# Reading an antibody interface through its substitutions

The target is an ABM domain-containing protein, possibly a single domain of it. Its binding site is mostly helical, with neighbouring loops, and the binder is an antibody Fv. All structures and binding outcomes here are computed, not measured.

Target: MADQQPLEPADQQPAEPADQQPAEPAVQQPAVVRMWTGVVRTADVDDYAHYVETTGMTAYRATPGNLDAWLLTRDLGDGRTEVTTVSRWRSLADITAFAGPDAEKAVFYPDDDRWLIERDERVRHYRQVGATPV

Starting design: VH: QVQLVESGGGVVQPGRSLRLSCASSGFTFSDYNFHWVRQPPGKGLEWVAFIWFSGAIKYYSDSVKGRFTISRDNSKNTVYLQMNSLRAEDTALYYCARSEYGDRPFGGIHYWGQGTLVTVSS VL: EIVLTQSPSSLSASVQDRVTITCRASQVIYKFLAWFQQKPGKAPKLLIYAADKLQSGVPSRFRGSGSGTDFTLTISSLQPEDFATYYCQQNLGTSHTFGGGTKVDIK

The two are predicted to dock like this:
């Protein structure tokens, strides 16, 4: 099941004046990267990628705290192709506004069974490292 | 049993504001997405707005975008529709409705309230 | 926004007729389509979701079919309680628009 949902307004931003704790000198916390992988028939990959862009990727970008999101594909050479969704987030807490309390749960769509031969049931999260001077 | 009860409708002049409420009971409110759907008298259904179970994701029809705001208070089991800059074409019966299939925005809309009437006229 | 065009806008039919209503989307919506029945003074009732799945408690004479852009609701043998207005609705993307409706009247 793809980690996605229908769509969003494009004007997502954390433009909250809320946060005026600029006194925080600090090193900004590393982004959290969420990665989900499924396998489709190679003949379907373009249609599936478009489907994911219009559903889950749009929903990621609509969620406050999302920094960016994109798709990766990898041809397996046997008529199957991996599709990986990658998204970066300010925090794990921001991901729960999309995925619910169990951030590792994949979000499922009615047509997923039409496309997906294999899928991650659990979504992995990673701390981004190696970024970022002051 | 699932209940959705809309309130806050009434007669207002163009340019004014109203806030609609949808009080719910009989289910775990924070698990579900909600819609507002309106129906002008004698006309078809028109989708108005959608809100994610967390409140984080909101979508609006082009006809109301910029004027209406959907919100929810999970501690009060209530969905709201703030309607600003009302126009005569906003006159309709406004339904609150819950998406089926739990936390998914693409589920069917199985549970509806009875609606609250908004009339915008001079 | 995705526009749904229903055809016909109205029809007259007799009890036990087969009735077919179509809904065409302005772009591919896969199977993100639902069908609703509405009687005067009542809230809409969900009949079909995900294009072709029958909602629990809905009689099996109702069938949904299609994917992509072209969708059909069929009532195989119209009953007296089926005279109503029928709406399609899509829920792909950031809009969840309805079709214009099809009124089914008794002949």
């Amino acid at each position: 099941m793809a980690d996605q949902q229908p769509l969003e307004p494009a004007d997502q931003q954390p433009a909250e004046p809320a946060d005026q704790q600029p006194a925080e000198p600090a090193v900004q916390q590393p982004a959290v990267v969420r990665m989900w992988t499924g396998v489709v028939r190679t003949a379907d990959v373009d249609d599936y990628a478009h489907y994911v862009e219009t559903t889950g990727m749009t929903a990621y970008r609509a969620t406050p705290g999302n920094l960016d999101a994109w798709l990766l594909t990898r041809d397996l050479g046997d008529g199957r192709t991996e599709v990986t969704t990658v998204s970066r987030w300010r925090s794990l807490a921001d991901i729960t506004a999309f995925a619910g309390p169990d951030a590792e749960k994949a979000v499922f769509y009615p047509d997923d069974d039409r496309w997906l031969i294999e899928r991650d049931e659990r979504v992995r999260h990673y701390r981004q490292v190696g970024a970022t001077p002051v | 049993q699932v209940q959705l009860v809309e309130s806050g409708g009434g007669v207002v002049q163009p340019g004014r504001s109203l806030r609609l409420s949808c009080a719910s009971s009989g289910f775990t409110f924070s698990d579900y997405n909600f819609h507002w759907v309106r129906q002008p008298p004698g006309k078809g259904l028109e989708w108005v707005a959608f809100i994610w179970f967390s409140g984080a994701i909101k979508y609006y029809s082009d006809s109301v975008k910029g004027r209406f705001t959907i919100s929810r208070d999970n501690s009060k089991n209530t969905v709201y529709l703030q309607m600003n800059s009302l126009r005569a074409e906003d006159t309709a019966l406004y339904y609150c409705a819950r998406s089926e299939y739990g936390d998914r925005p693409f589920g069917g809309i199985h549970y509806w309230g009875q609606g609250t009437l908004v009339t915008v006229s001079s | 926004e995705i526009v749904l065009t229903q055809s016909p806008s109205s029809l007259s039919a007799s009890v036990q007729d087969r009735v077919t209503i179509t809904c065409r989307a302005s772009q591919v919506i896969y199977k993100f389509l639902a069908w609703f029945q509405q009687k005067p003074g009542k809230a809409p009732k969900l009949l079909i979701y995900a294009a072709d799945k029958l909602q629990s408690g809905v009689p099996s004479r109702f069938r949904g079919s299609g994917s992509g852009t072209d969708f059909t609701l069929t009532i195989s043998s119209l009953q007296p309680e089926d005279f109503a207005t029928y709406y399609c609705q899509q829920n792909l993307g950031t809009s969840h628009t309805f079709g214009g409706g099809t009124k089914v009247d008794i002949k």

HC and LC mark the binder's heavy and light chains, each numbered sequentially; unprefixed residues belong to the target. Initially, CDR-H2 grips around A97 and F98 and touches the N-terminal stretch, CDR-H3 lies against Y109 and P110, and CDR-L1 meets Y51 and D111. Each step modifies the best design so far, the incumbent, and is compared with it.

## Step 1: HC A56G

Does HC A56G weaken or strengthen the grip? It is predicted to weaken it greatly, and the incumbent stays. This CDR-H2 alanine only grazes A62, T63, P64 and A97, yet with glycine no reliable pose emerges. Such light contacts hardly explain the loss; glycine may make the loop too flexible.

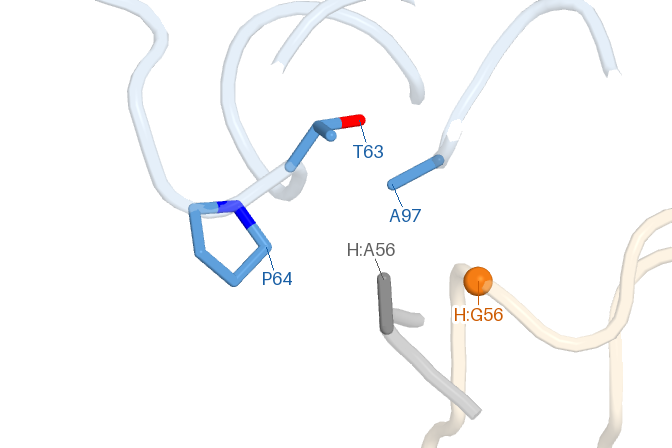
HC A56G near target T63, P64 and A97, with the old side chain gray, the new one orange and target residues blue. Throughout, dashed lines are the polar contacts of just the one model drawn; the description keeps to bonds found in a majority of the models.

## Step 2: HC S54A and HC I57N

Would HC S54A with HC I57N be preferred over the incumbent? No, the incumbent is predicted to bind far better. In CDR-H2, HC S54 hydrogen-bonds to the A97 backbone and HC I57 rests on A62. The pair removes a hydroxyl and makes a hydrophobic side chain polar. The variant cannot be placed confidently, and either change could be responsible.

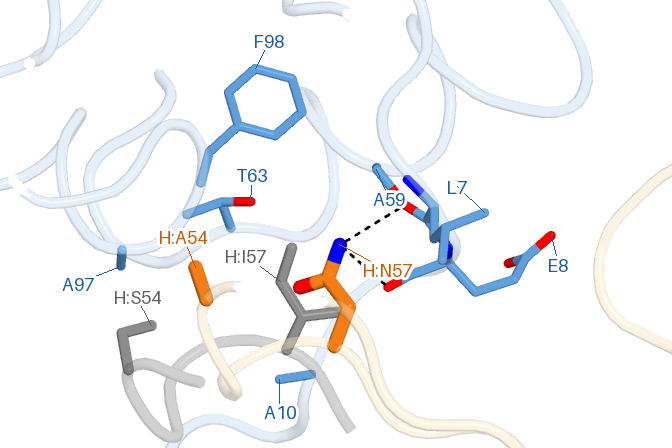
HC S54A and HC I57N, with target residues including A59, T63, A97 and F98.

## Step 3: HC W52L and HC R104S

How do HC W52L and HC R104S affect the favourability of binding? The prediction is a steep fall, so both are dropped. HC W52 lies against Q5 and hydrogen-bonds to the backbone of A97 and F98, whereas HC R104 in CDR-H3 just brushes Y109. The variant has no trustworthy pose. Leucine lacks tryptophan's broad ring and its NH, making it the likelier, though unproven, cause.

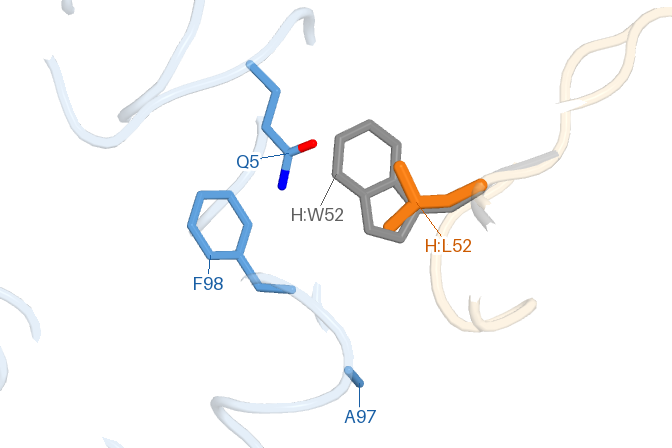
HC W52L laid onto the earlier design's pose, beside target Q5, A97 and F98.

## Step 4: LC K31H

True or false: LC K31H changes binding very little. False; predicted binding improves, and this becomes the incumbent. The CDR-L1 lysine lay against D111 and hydrogen-bonded to it through its own backbone. Histidine packs against and hydrogen-bonds to both D111 and R114. A largely neutral ring that can donate and accept hydrogen bonds plausibly suits this acid and base better than a positive charge does. The pose also shifts, and LC L92 now meets T54.

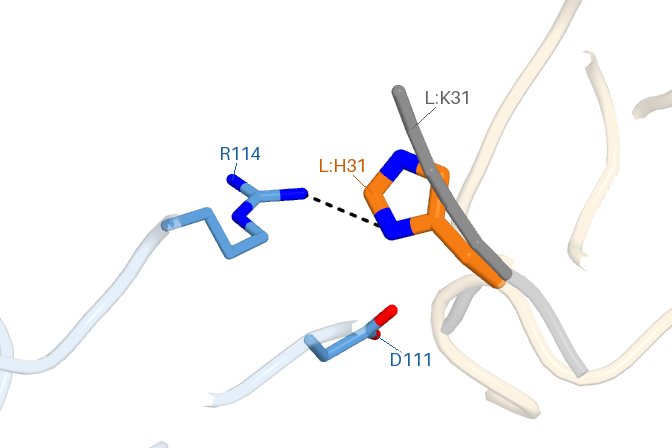
LC K31H beside target D111 and R114.

## Step 5: HC R104Y

How does HC R104Y look for binding? Unremarkable: predicted binding is about the same, and arginine stays. In the incumbent's pose, HC R104 hydrogen-bonds to the F108 backbone. Tyrosine instead packs against F108 and Y109, apparently an even trade of polar contact for aromatic contact.

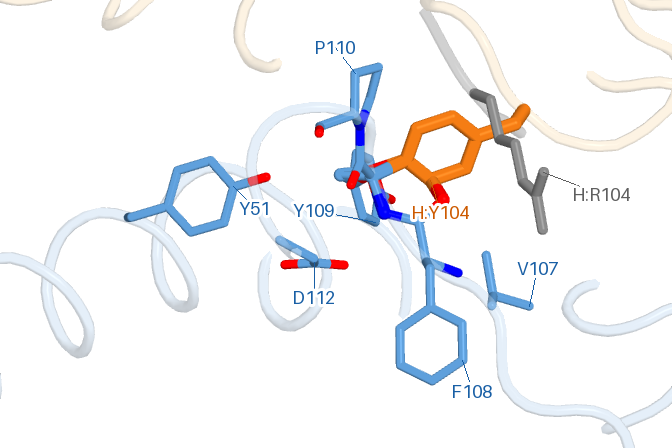
HC R104Y among target residues including V107, F108, Y109 and P110.

## Step 6: HC F106Y and LC Y30N

Do HC F106Y and LC Y30N weaken or strengthen the grip? They weaken the modelled grip sharply and are discarded. Either ring at HC 106 packs against Y109 and P110. LC Y30, however, hydrogen-bonded to H50 and the Y51 backbone while lying against Y51 and W115; the shorter asparagine only skims H50 and Y51. That lost aromatic contact is the likeliest cause, though it is not tested alone. Elsewhere, HC R104 loses its bond to F108, and a new salt bridge from HC D103 to K105 does not rescue the pair.

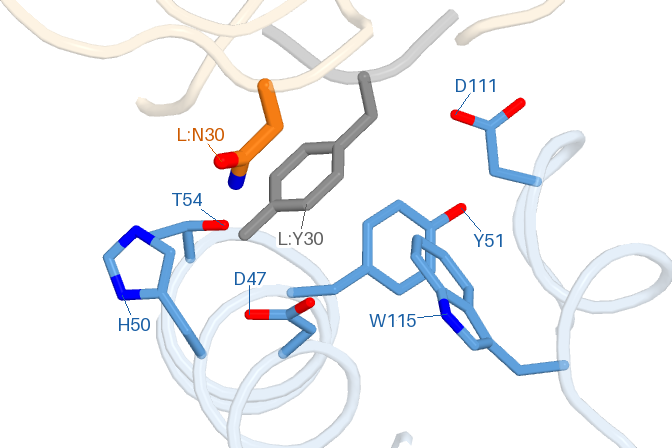
LC Y30N with target residues including H50, Y51 and W115.

## Step 7: HC F53L and LC F32Y

Would HC F53L with LC F32Y be preferred for engaging the target? No, the incumbent's predicted binding is far stronger. HC F53 in CDR-H2 covers F98 and G100, while LC F32 in CDR-L1 sits against Y51, T55 and Y109. One position loses its ring and the other gains a hydroxyl that may crowd its neighbours. With no dependable pose, their effects cannot be separated here.

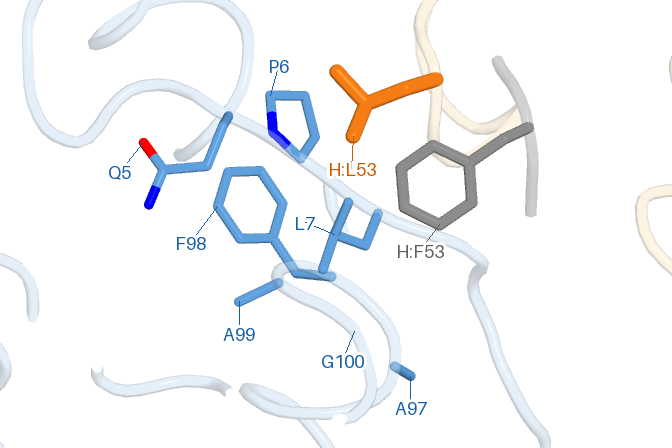
HC F53L with target residues including A97, F98, A99 and G100.

## Step 8: HC P105A and LC G93S

What do HC P105A and LC G93S do to the favourability of binding? It is predicted to rise, and both enter the incumbent. Alanine keeps proline's contact with Y109. In CDR-L3, glycine scarcely reached T54, but serine packs against it and hydrogen-bonds to its backbone. LC F32 also gains P110, while HC R104 loses its bond to F108. The serine bond is an appealing explanation, but the credit belongs to the pair.

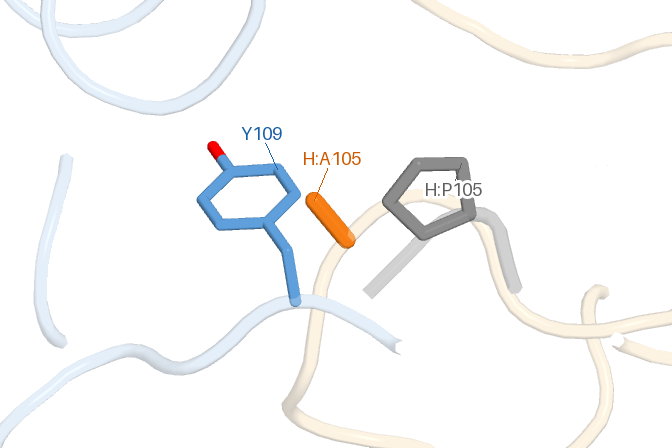
HC P105A beside target Y109, with the old binder laid onto the new pose.

## Step 9: HC A105R

True or false: HC A105R changes binding very little. False; computed binding deteriorates, and alanine stays. Alanine rests on Y109, whereas arginine finds no lasting target contact and the pose shifts. A long, charged side chain seems ill suited to a spot that compact proline and alanine both occupy.

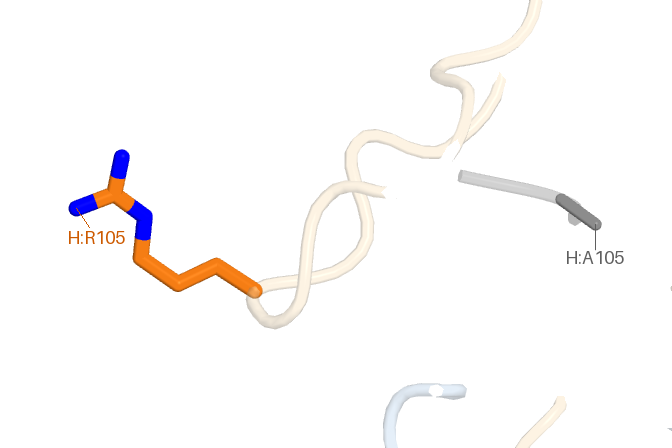
HC A105R with the old binder laid onto the new pose, and no target residue close enough to be drawn.

## Step 10: HC A105R and LC I29V

How does HC A105R look together with LC I29V? Poor: predicted binding falls, and the incumbent holds. Again the Y109 contact disappears and the pose moves. Neither isoleucine nor valine at LC 29, in CDR-L1, holds a steady contact with the target, and the trimming does not offset the arginine.

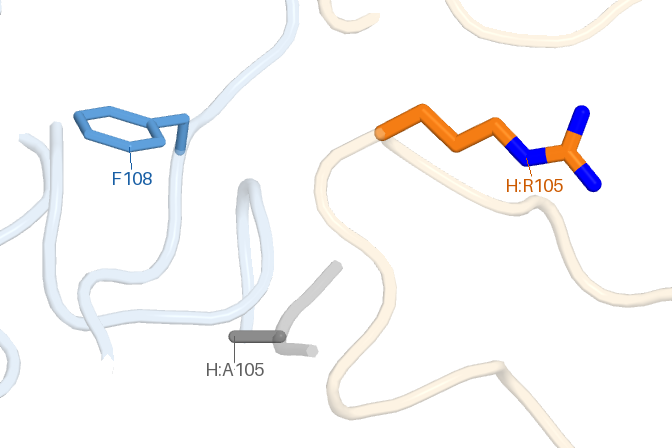
HC A105R near target F108, with the old binder laid onto the new pose.

## Step 11: HC F106M and LC F32S

Do HC F106M and LC F32S weaken or strengthen the grip? They are predicted to strengthen it, giving a new incumbent. HC F106 was touching only Y109; flexible methionine reaches P110 as well. Serine at LC 32 gives up the ring's contacts with Y51, T55, Y109 and P110, while LC L92 gains Y51. Removing bulky rings may let neighbouring side chains settle better, but the contacts alone do not explain the gain, and neither substitution is isolated.

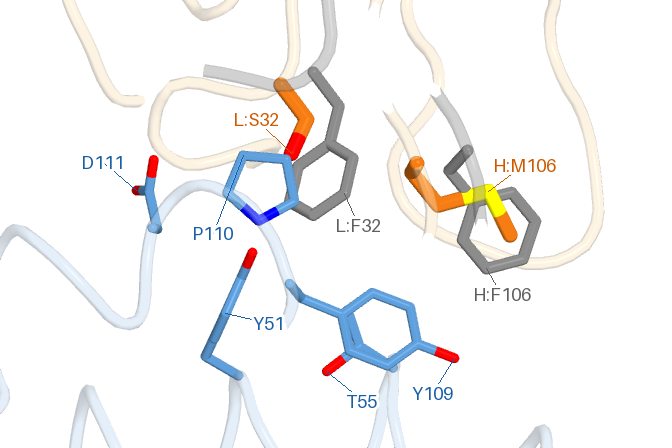
LC F32S and HC F106M with target Y51, T55, Y109, P110 and D111.

## Step 12: HC S54F and HC A56P

Would HC S54F with HC A56P be preferred over the incumbent? No, the incumbent is expected to bind better. Phenylalanine trades serine's hold on A97 for packing against T96, G100 and P101. Proline keeps alanine's A97 contact and adds P64. HC W52 gains A59 and V107 but loses its own A97 backbone bond, and HC R104 comes close to the similarly charged R119. Extra packing seems a poor replacement for those hydrogen bonds.

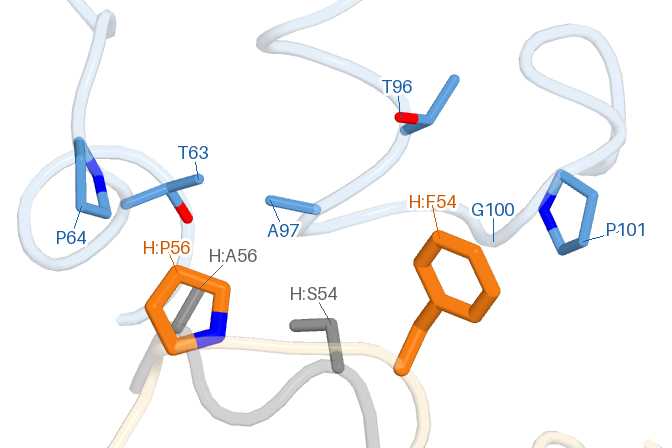
HC S54F and HC A56P with target T63, P64, T96, A97, G100 and P101.

## Step 13: HC F53L

How does HC F53L alone affect the favourability of binding? It goes down in the prediction, so phenylalanine stays. The ring lies on G100, and leucine keeps no stable contact. Glycine leaves the backbone exposed, which probably suits a flat ring better than a shorter, branched chain. This substitution may therefore have contributed to the loss in step 7.

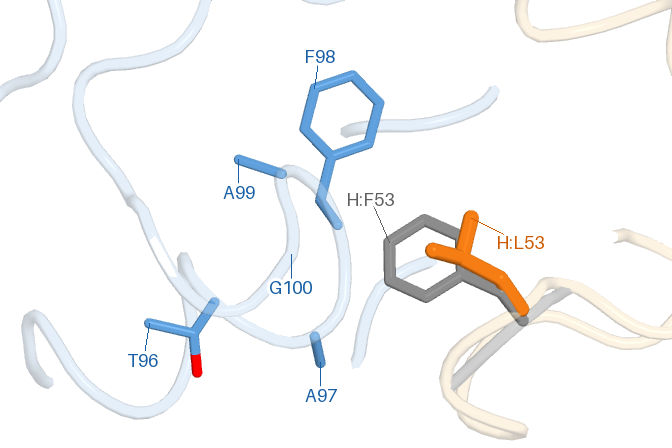
HC F53L beside the target stretch from T96 to G100.

## Step 14: HC I57N and HC Y59W

True or false: HC I57N with HC Y59W changes binding very little. False; modelled binding worsens, and neither is kept. Isoleucine spans A59, A62 and T63. Asparagine retains A62 and hydrogen-bonds to T63 but loses A59. HC Y59, also in CDR-H2, now only grazes T58, A59 and A62, and tryptophan merely brushes A62. The alanine-rich patch probably favours a hydrophobic partner, consistent with step 2, although HC I57N is never tested alone.

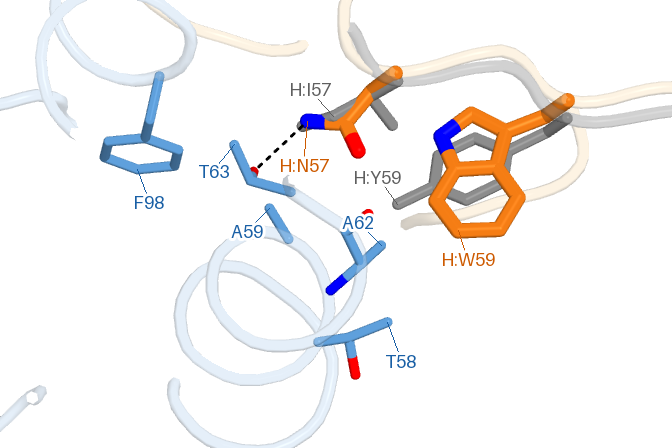
HC I57N and HC Y59W with target T58, A59, A62, T63 and F98.

## Step 15: LC S32V and LC L92H

How do LC S32V and LC L92H look for binding? Very poor: predicted binding drops steeply, and the incumbent remains. Valine just reaches P110 and D111, where serine had no steady contact. In CDR-L3, leucine packed against Y51 and T54; histidine keeps Y51 and hydrogen-bonds to T54 instead. Burying a polar ring may be costly, but these modest contact changes do not account for so large a loss.

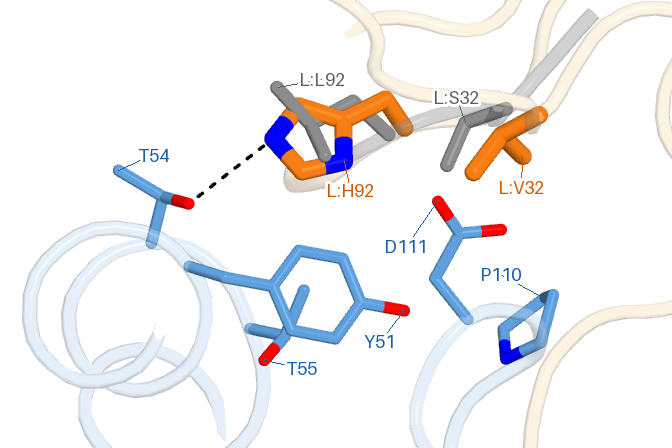
LC L92H and LC S32V with target Y51, T54, T55, P110 and D111.

## Step 16: HC A56S and HC A105M

Do HC A56S and HC A105M weaken or strengthen the grip? They weaken the predicted grip and are not adopted. Serine preserves alanine's packing against A97 and adds a hydrogen bond to its backbone. Methionine leaves Y109 for V107. As arginine also lost Y109, length at HC 105 is the suspected problem, though serine may contribute.

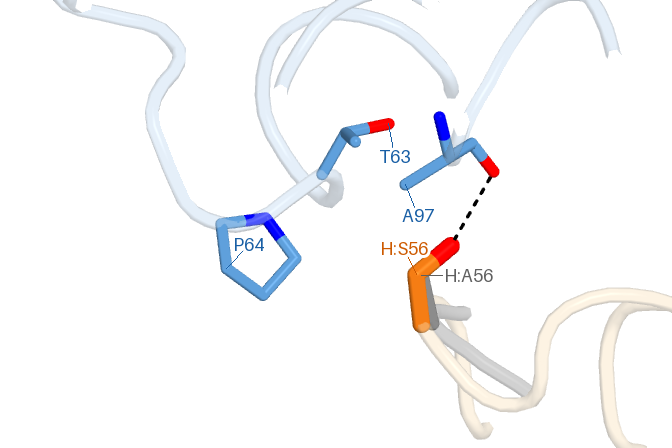
HC A56S with target T63, P64 and A97.

## The final design

The best design comes from step 11 and carries HC P105A, HC F106M, LC K31H, LC F32S and LC G93S. Its predicted binding is far better than the start's, with a confidently modelled interface.

Final design: VH: QVQLVESGGGVVQPGRSLRLSCASSGFTFSDYNFHWVRQPPGKGLEWVAFIWFSGAIKYYSDSVKGRFTISRDNSKNTVYLQMNSLRAEDTALYYCARSEYGDRAMGGIHYWGQGTLVTVSS VL: EIVLTQSPSSLSASVQDRVTITCRASQVIYHSLAWFQQKPGKAPKLLIYAADKLQSGVPSRFRGSGSGTDFTLTISSLQPEDFATYYCQQNLSTSHTFGGGTKVDIK

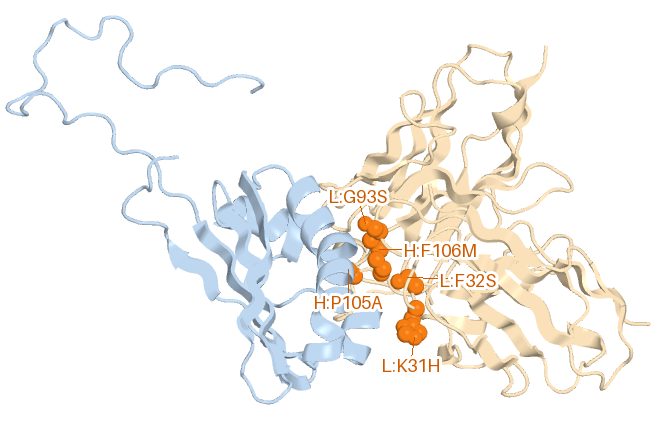
The final complex, with the target pale blue, the binder pale orange and side chains that differ from the start as orange spheres.

## What this target wants

Around A97 to G100, the predictions favour aromatic HC W52 and HC F53, with HC S54 joining the tryptophan in hydrogen bonding to the target backbone. They favour alanine at HC 56 and hydrophobic HC I57 over A59, A62 and T63. Against Y109 and P110, they favour a compact residue at HC 105 and methionine at HC 106, the latter paired with small LC S32.

On the light chain, they favour aromatic LC Y30 against H50, Y51 and W115, and LC H31 bridging D111 and R114. LC A50 and LC D52 also hold R114, through a backbone hydrogen bond and a salt bridge, despite positive LC K53 nearby. Hydrophobic LC L92 covers Y51 and T54, and the small, polar LC S93 bonds to T54.

The predictions most directly discourage glycine at HC 56, leucine at HC 53 and arginine at HC 105. Paired substitutions also caution against shrinking HC W52 or LC Y30, removing the HC S54 hydroxyl, or making HC I57 or LC L92 polar, even when a new hydrogen bond appears.